The target is an N-acetyltransferase domain-containing protein from Hyphomicrobiales, with the sequence: MIASSPRLIFEAMETRHAPHFYALNNDPQVMQYFPSTLDHAATDAFIARVMAHRAAHGFGLETVFLADTGAFAGFICLLTADFAAPFTPAVEIGWRLMPQVWGRGLAPEGARAALAFGFGELGLEEIVSFTAKSNIASIRVMQKIGMHHRPEDDFDHPALAAGDRLRRHVLYRMRAADFENFSHINET

Its site combines an exposed helix with neighbouring strands and loops. The binder is a nanobody, which starts as: EVQLVESGGGLVQPGGSLRLSCAASGRTLSDFNVGWYRQAPGKGRELVAGIFRRDSAIGYADSVKGRFTISRDNAKNTLYLQMNSLRPEDTAVYYCAFFPSIGLISLFVPSDYWGQGTLVTVSS

The two are predicted to dock like this:
Amino acid sequence: MIASSPRLIFEAMETRHAPHFYALNNDPQVMQYFPSTLDHAATDAFIARVMAHRAAHGFGLETVFLADTGAFAGFICLLTADFAAPFTPAVEIGWRLMPQVWGRGLAPEGARAALAFGFGELGLEEIVSFTAKSNIASIRVMQKIGMHHRPEDDFDHPALAAGDRLRRHVLYRMRAADFENFSHINET
Amino acid sequence: EVQLVESGGGLVQPGGSLRLSCAASGRTLSDFNVGWYRQAPGKGRELVAGIFRRDSAIGYADSVKGRFTISRDNAKNTLYLQMNSLRPEDTAVYYCAFFPSIGLISLFVPSDYWGQGTLVTVSS
Repeated sequence: MIASSPRLIFEAMETRHAPHFYALNNDPQVMQYFPSTLDHAATDAFIARVMAHRAAHGFGLETVFLADTGAFAGFICLLTADFAAPFTPAVEIGWRLMPQVWGRGLAPEGARAALAFGFGELGLEEIVSFTAKSNIASIRVMQKIGMHHRPEDDFDHPALAAGDRLRRHVLYRMRAADFENFSHINET
Repeated sequence: EVQLVESGGGLVQPGGSLRLSCAASGRTLSDFNVGWYRQAPGKGRELVAGIFRRDSAIGYADSVKGRFTISRDNAKNTLYLQMNSLRPEDTAVYYCAFFPSIGLISLFVPSDYWGQGTLVTVSS
């Protein structure tokens, strides 16, 4: 489990969280870098897959609440990336937060907690993150948490057709040694 | 087109056993992450057990650990759930599910494959 951060409380995703994910996945602003919003059935399937991942691997998607109010804020995750690409198999870090909490540095805060868990407790050697090239906000989060990008690592998302507006993705990486160096620098 | 057909449900007394089967057609079982889920009346669909394609890692819900065993037979293209020491709280419709991907990429490919379900009733 990801350790609490100053403003965020993490819980393993469970079926009782479904109403929160119905709201998150039906929000067009949240889902603008995905092909469409999800209905209840598609969201239930997503929850089922993520719960199966945790049952098998011991980590997965964490439902995120604000520490001060208890309000649902979104999710932070470490999940296996198992589609066919040059960088897979890999462990990806991802996030999606409710619009109400954007612009407060909460995604970087939650992502740093997830990286600490992934590199520390899980002993991972590398964590990746990727998104549509147009998703500037998520790219900024990747940069703020110390992940690195090389233009030669850009890829076309295999699930999207040629010409799709979301097809081109950027790939950010972080190795365990990079995380240790980044954390030392930011302690000052 | 992928089709999943569950079978083996029924009425059983507490402490009894059942074996559920999920026959797949249209695609090869080994191409998927696979699992059994259940839905009791008035509740959401919950995980029972899963097998991950790449590393064959197996996960069970805590409520079924030690009592249920998930397995697959690639030659028969069939997923199984052996259910032992059944309890009244195991009463549910049981679904098999095949997932082509499990990461956040799954938000780009929303189609998982689900069966229609098989009812298991545990009562005296």

Numbering is sequential along each chain and follows no antibody scheme. The binder's framework and CDR2 lie against the target helix from Ala48 to His57, CDR1 and CDR2 meet target Asp82, and CDR3 extends past target Arg49 towards Phe34, Phe46, Phe83 and His157.

All structures and binding outcomes here are computed, and none has experimental support. Each variant is made from the best design so far, called the template, and compared with it.

## Variant 1: Gly59Met

Gly59 in CDR2 only grazes target Ala55 and Ala56. Where Gly59Met is made, predicted affinity falls steeply, and the template is kept. No reliable bound arrangement emerges, perhaps because a long side chain cannot fit so close to the helix.

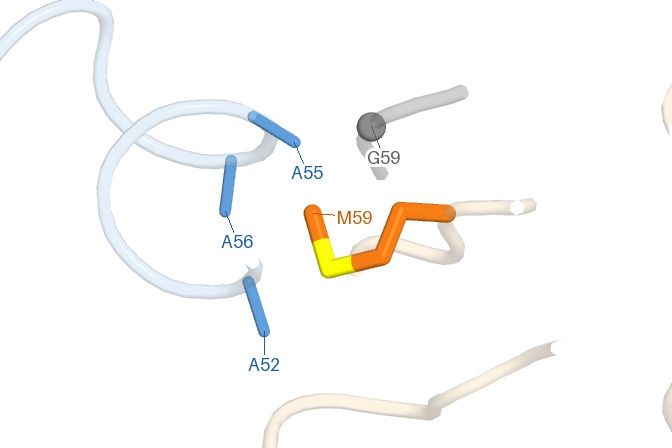
Gly59Met, with the old side chain in gray, the new one in orange, and target Ala52, Ala55 and Ala56 in blue. Only one of the repeated predictions is pictured each time, with dashes for its possible hydrogen bonds; the description keeps to bonds found in a majority of the models.

## Variant 2: Ile105Leu

Ile105 in CDR3 rests against target Phe83, His157 and Pro158. If we introduce Ile105Leu, we see tighter predicted binding, and this variant becomes the template.

Leucine keeps target His157 and now meets Phe34 and Leu160. Nearby, the backbone of binder Ile102 gains hydrogen bonds to target Asp82, while binder Leu104 trades several packing partners for target Phe34. Moving the branch one carbon outward preserves hydrophobicity and probably lets the loop settle more comfortably.

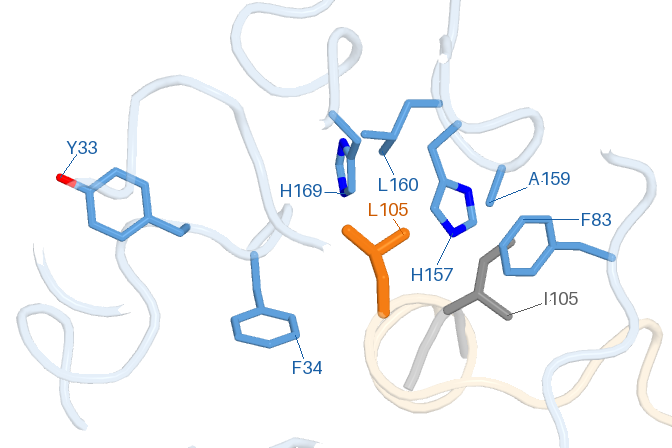
Ile105Leu among target Phe34, Phe83, His157 and Leu160.

## Variant 3: Asp55Tyr and Ser106Val

Asp55 in CDR2 hydrogen-bonds to target His57, and the backbone of Ser106 in CDR3 to target Arg49. With Asp55Tyr and Ser106Val, the modelled association seems to deteriorate, and neither is retained.

Tyrosine finds no stable partner, valine only brushes the target, and binder Arg54 lets go of target Asp82. Polar bonds appear to be lost with little packing in return, although the two mutations cannot be judged separately.

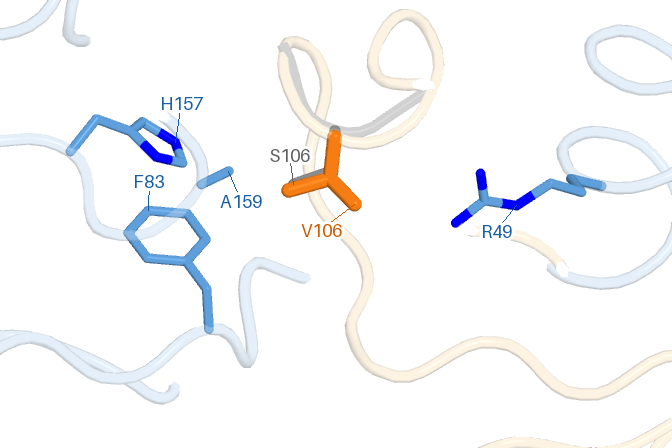
Ser106Val near target Arg49, Phe83, His157 and Ala159.

## Variant 4: Ser101Leu

Ser101 in CDR3 lies against target Phe83. Where Ser101Leu is made, computed affinity slips, so serine stays.

Leucine touches the same ring, but binder Asn33, Arg54 and Ile102 each lose a hydrogen bond to target Asp82. The added bulk probably disturbs this polar network.

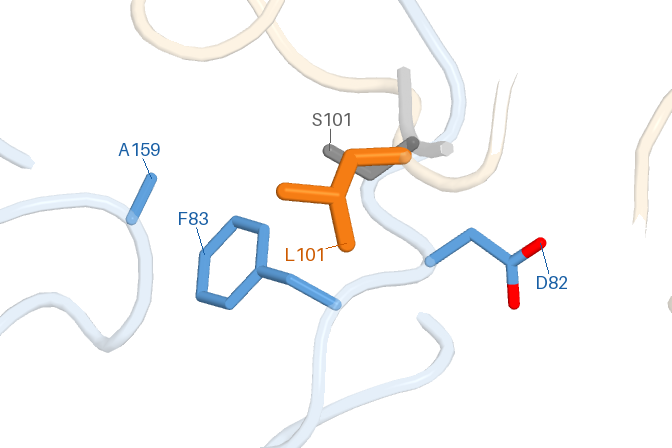
Ser101Leu beside target Asp82, Phe83 and Ala159.

## Variant 5: Ile102Leu

Ile102 in CDR3 hydrogen-bonds to target Asp82 through its backbone. If we introduce Ile102Leu, we see steady predicted binding, and the template is unchanged.

Leucine retains a backbone bond and lies against target Thr80 and Asp82. A contact made by the main chain plausibly tolerates an exchange between similar hydrophobic side chains.

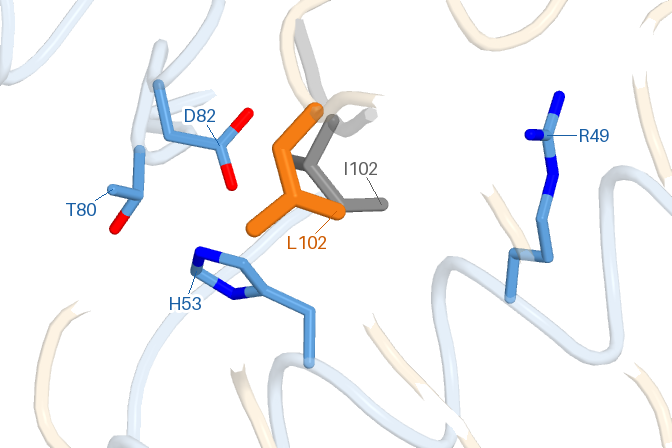
Ile102Leu with target Arg49, His53, Thr80 and Asp82.

## Variant 6: Phe99Ala

Phe99, near the start of CDR3, leans on target Arg49. With Phe99Ala, the modelled association seems to hold, and the template keeps phenylalanine.

Alanine scarcely reaches the arginine. Other contacts rearrange, including a new salt bridge from binder Arg53 to target Asp82, which may offset the missing ring.

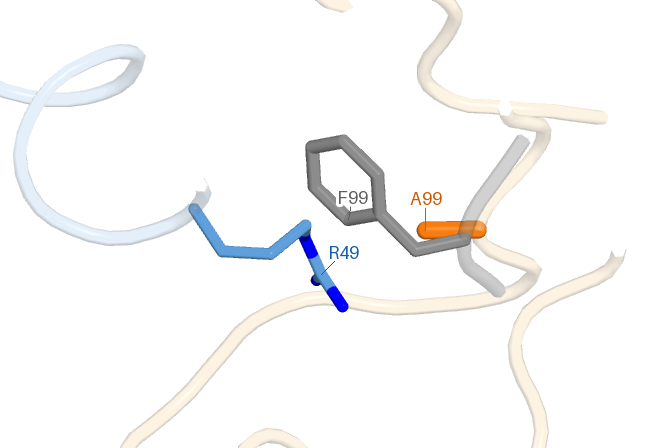
Phe99Ala next to target Arg49.

## Variant 7: Ser106Tyr

Binder Ser106 contributes a backbone hydrogen bond to target Arg49. Where Ser106Tyr is made, predicted affinity climbs, and the mutation is carried forward.

Tyrosine preserves that bond, sets its ring against target Phe83, His157 and Ala159, and hydrogen-bonds to the Ala159 backbone. An aromatic ring with a polar tip seems to span a gap that serine and valine are too short to fill.

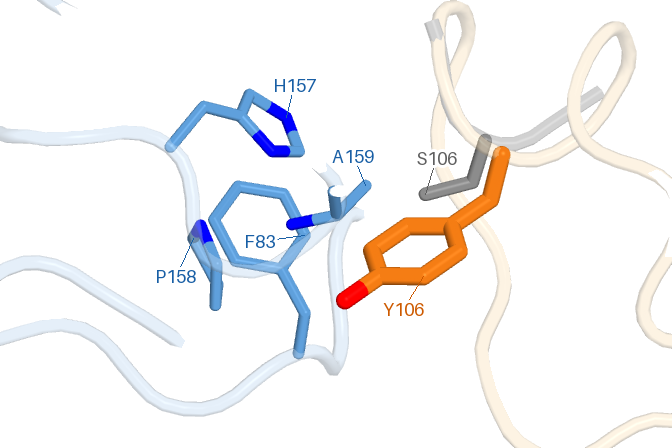
Ser106Tyr among target Phe83, His157, Pro158 and Ala159.

## Variant 8: Phe108Gln and Asp112Thr

In CDR3, Phe108 nestles among target Met31, Phe34, Leu38, Phe46, Phe75 and Arg96, while Asp112 forms a salt bridge with target Arg49. If we introduce Phe108Gln and Asp112Thr, we see looser predicted binding, and both are dropped.

Glutamine keeps only target Phe34, and threonine replaces the salt bridge with a hydrogen bond. Withdrawing a ring from a largely hydrophobic patch is a plausible cost, though the pair does not isolate it.

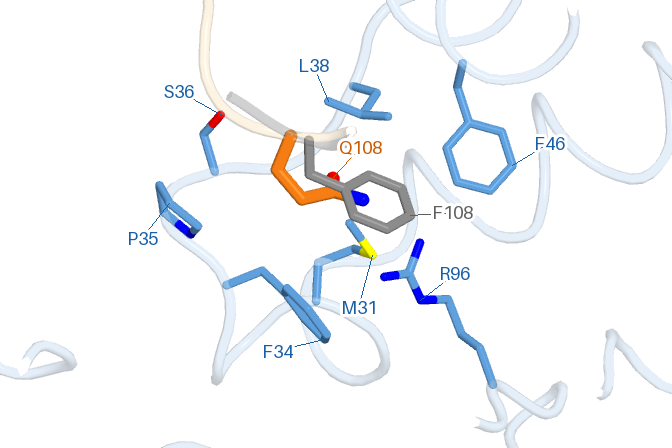
Phe108Gln with target Met31, Phe34, Leu38, Phe46 and Arg96.

## Variant 9: Arg53His and Gly103Ala

Arg53 in CDR2 lightly touches target Asp82, and Gly103 in CDR3 skims target Leu79, Thr80, Ala81 and Glu92. With Arg53His and Gly103Ala, the modelled association seems to improve, and both enter the template.

The new histidine remains peripheral, whereas alanine fits against target Ala81 and Phe83. Binder Ser101 also gains a hydrogen bond to target Asp82. The added methyl group may fill a small space and stiffen the loop, but either mutation could contribute.

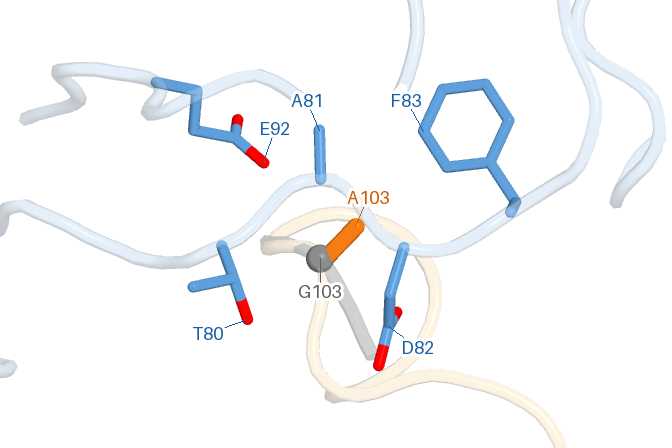
Gly103Ala near target Thr80, Ala81, Phe83 and Glu92.

## Variant 10: Ile58Ser and Asp112Gly

Ile58 in CDR2 has only marginal contact with target Ala55 and Ala56, while binder Asp112 still pairs with target Arg49. Where Ile58Ser and Asp112Gly are made, computed affinity climbs, giving a new template.

Serine is equally marginal, and glycine has no lasting contact. Elsewhere, binder Leu47 gains packing with target Ala48, and binder Leu105 with target Ala159. These contacts do not clearly explain the gain, but the salt bridge is evidently dispensable here.

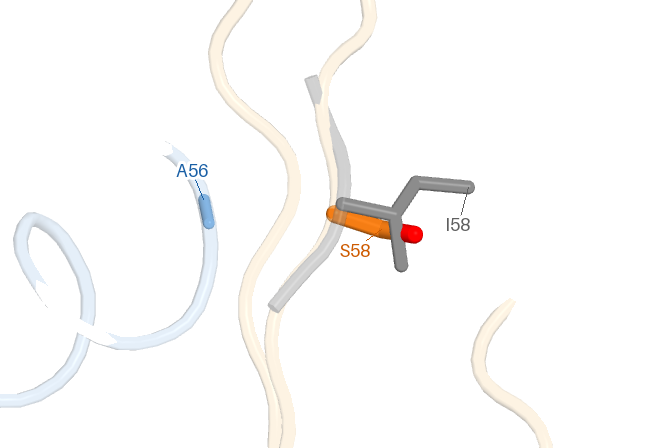
Ile58Ser beside target Ala56.

## Variant 11: Ser101Arg

Binder Ser101 now hydrogen-bonds to target Asp82 and, through its backbone, to target Arg49. If we introduce Ser101Arg, we see much looser predicted binding, and serine is retained.

Arginine keeps the backbone bond and lies against target Asp82 and Phe83, but loses the hydrogen bond to the aspartate and forms no salt bridge. As with leucine, size is the likely difficulty, even though the charges are complementary.

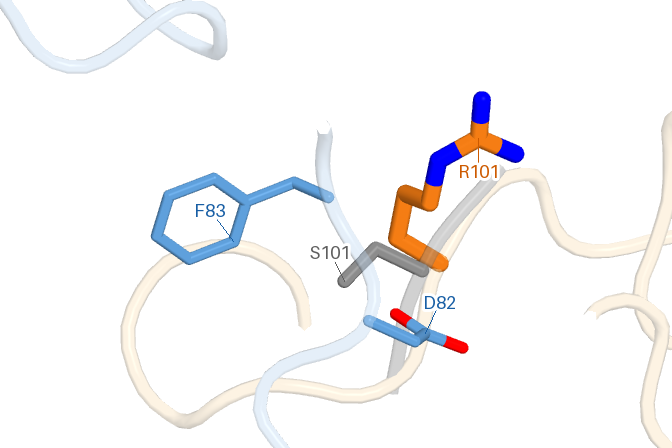
Ser101Arg beside target Asp82 and Phe83.

## Variant 12: Phe99Leu

Binder Phe99 still rests on target Arg49. With Phe99Leu, the modelled association seems to deteriorate sharply, and the template stands.

The binder can no longer be placed with confidence. Since alanine is tolerated in an earlier template, loss of the ring is an incomplete explanation. Branched leucine may fit poorly, or the ring may matter more now that binder Asp112 is gone.

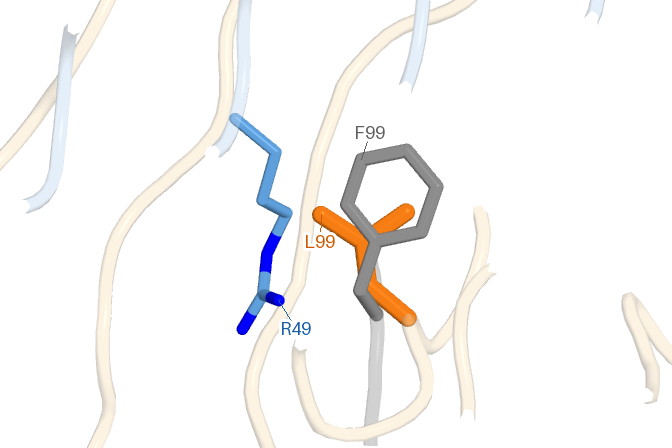
Phe99Leu next to target Arg49.

## Variant 13: Asp55Phe and Tyr106Trp

Binder Asp55 hydrogen-bonds to target His57, while binder Tyr106 contacts target Phe83 and His157 and bonds to the Ala159 backbone. Where Asp55Phe and Tyr106Trp are made, predicted affinity slips, and neither is kept.

Phenylalanine meets target His57, Thr80, Asp82 and Pro89, and tryptophan extends to target Pro158, but both original hydrogen bonds disappear. Broader packing apparently fails to repay that loss, with each mutation's share unresolved.

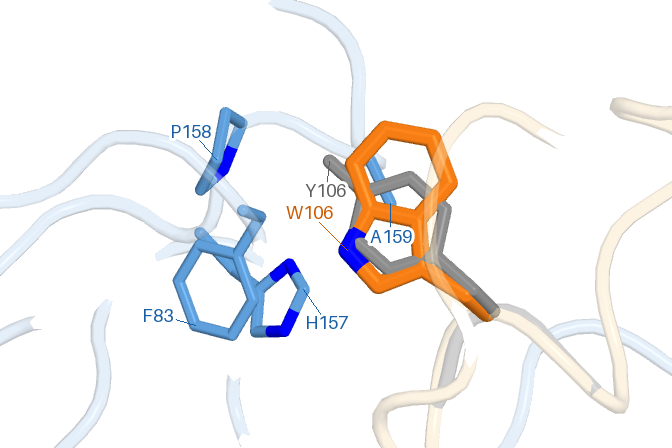
Tyr106Trp among target Phe83, His157, Pro158 and Ala159.

## Variant 14: Phe99Arg

Binder Phe99 offers an uncharged ring to target Arg49. If we introduce Phe99Arg, we see far looser predicted binding, so phenylalanine remains.

There is no dependable complex to inspect. Repulsion between the two arginines is plausible, but leucine's similar result suggests that shape or the surrounding template also matters.

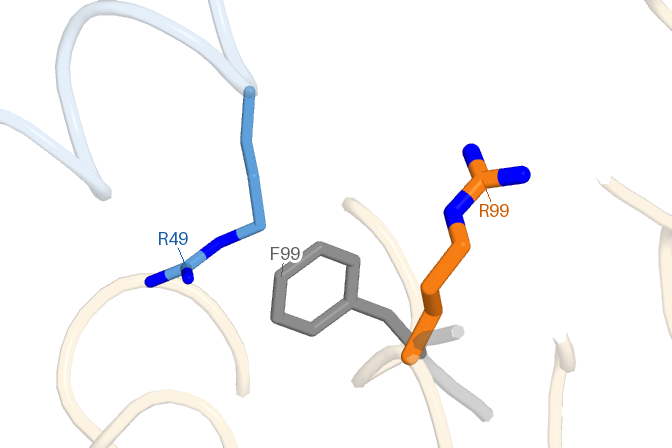
Phe99Arg next to target Arg49.

## Variant 15: Ile102Gln and Leu107Tyr

In CDR3, Ile102 contacts target Arg49, His53 and Thr80 and bonds to Asp82, while Leu107 sits against target Phe46, Arg49 and Val50. With Ile102Gln and Leu107Tyr, the modelled association seems to deteriorate greatly, and both are discarded.

The binder shifts on the target. Glutamine makes only glancing contacts, tyrosine meets target Ala45 in place of Val50, and backbone bonds to target Arg49 and Glu92 are lost. Added polarity at one position, added bulk at the other, or both may unseat the loop.

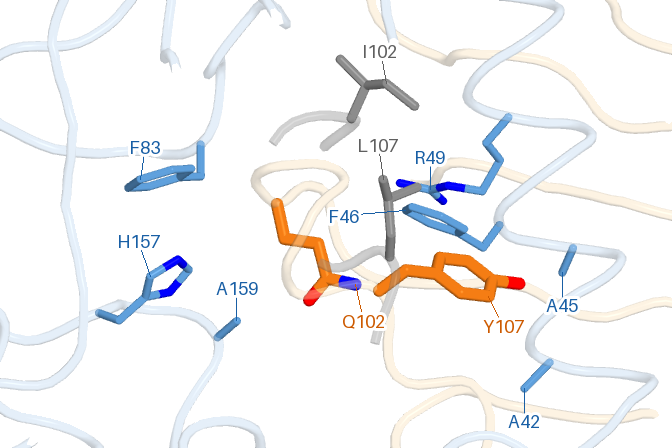
Ile102Gln and Leu107Tyr with target Ala45, Phe46, Arg49, Phe83 and His157.

## Variant 16: Asn33Pro and Ser58Ala

Asn33 in CDR1 hydrogen-bonds to target Asp82, and Ser58 in CDR2 brushes target Ala55 and Ala56. Where Asn33Pro and Ser58Ala are made, computed affinity drops steeply, leaving the template unchanged.

No convincing bound structure results. Proline cannot donate asparagine's hydrogen bond and also constrains the backbone, which makes it a reasonable suspect, although it is not tested alone.

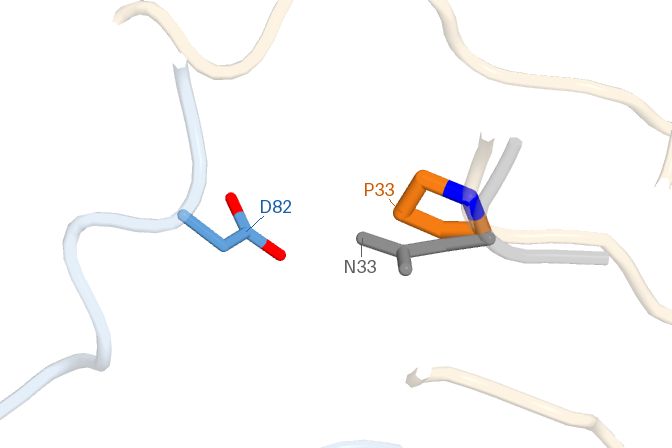
Asn33Pro near target Asp82, with the variant laid onto the template's pose.

## Variant 17: Leu107Gln

Binder Leu107 covers target Phe46, Arg49 and Val50 on the helix. If we introduce Leu107Gln, we see much looser predicted binding, and leucine stays.

Glutamine touches target Leu38 and Phe46 and hydrogen-bonds to Arg96, while binder Leu104 loses its backbone bond to target Glu92. The new bond probably cannot repay the cost of removing water from an amide in these hydrophobic surroundings.

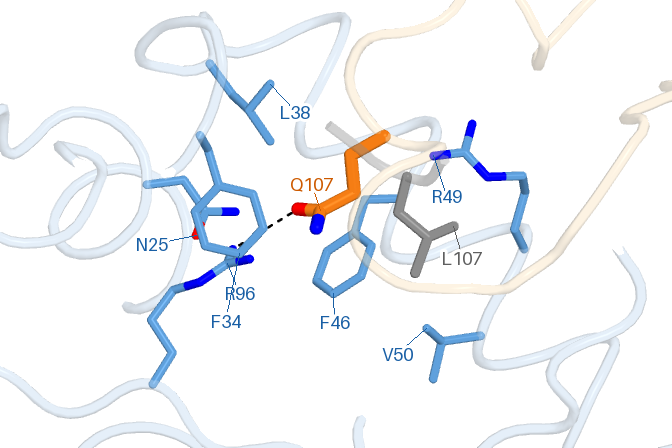
Leu107Gln among target Leu38, Phe46, Arg49, Val50 and Arg96.

## The resulting design

Variant 10 is the best overall, with a confidently modelled interface and far better predicted binding than the starting nanobody. It carries Arg53His, Ile58Ser, Gly103Ala, Ile105Leu, Ser106Tyr and Asp112Gly, giving the sequence: EVQLVESGGGLVQPGGSLRLSCAASGRTLSDFNVGWYRQAPGKGRELVAGIFHRDSASGYADSVKGRFTISRDNAKNTLYLQMNSLRPEDTAVYYCAFFPSIALLYLFVPSGYWGQGTLVTVSS

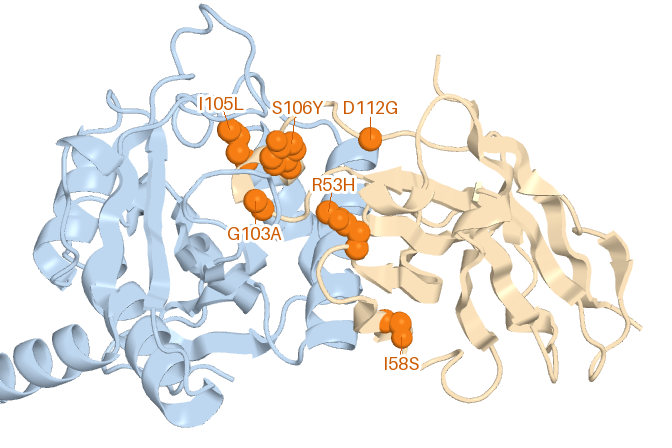
The final complex, with the target in pale blue, the binder in pale orange, and side chains that differ from the start as orange spheres.

The predictions favor a binder whose CDR3 presents closely fitting hydrophobic side chains. Binder Leu104 lies on the target strands and bonds through its backbone to Glu92. Leucine suits position 105, against target Phe34 and His157, and position 107, against target Phe46 and Val50, while binder Phe108 covers the patch around target Met31 and Leu38. Tyrosine at 106 combines packing with a hydrogen bond. Position 102 accepts isoleucine or leucine, and alanine fits at 103.

Around this core, the predictions favor compact polar residues: binder Asn33 and Ser101 at target Asp82, which binder Arg54 also holds, and binder Asp55 at target His57. Binder Tyr37, Leu47 and Phe52 cover the helix but are untested, and phenylalanine is the safest choice at 99.

The predictions disfavor bulk at binder positions 59 and 101, leucine or arginine at 99, and glutamine at 107. Paired mutations also cast doubt on proline at 33, aromatic residues at 55, and glutamine at 102 or 108. On this target, added contact appears most useful when it leaves the surrounding hydrogen-bond network largely intact.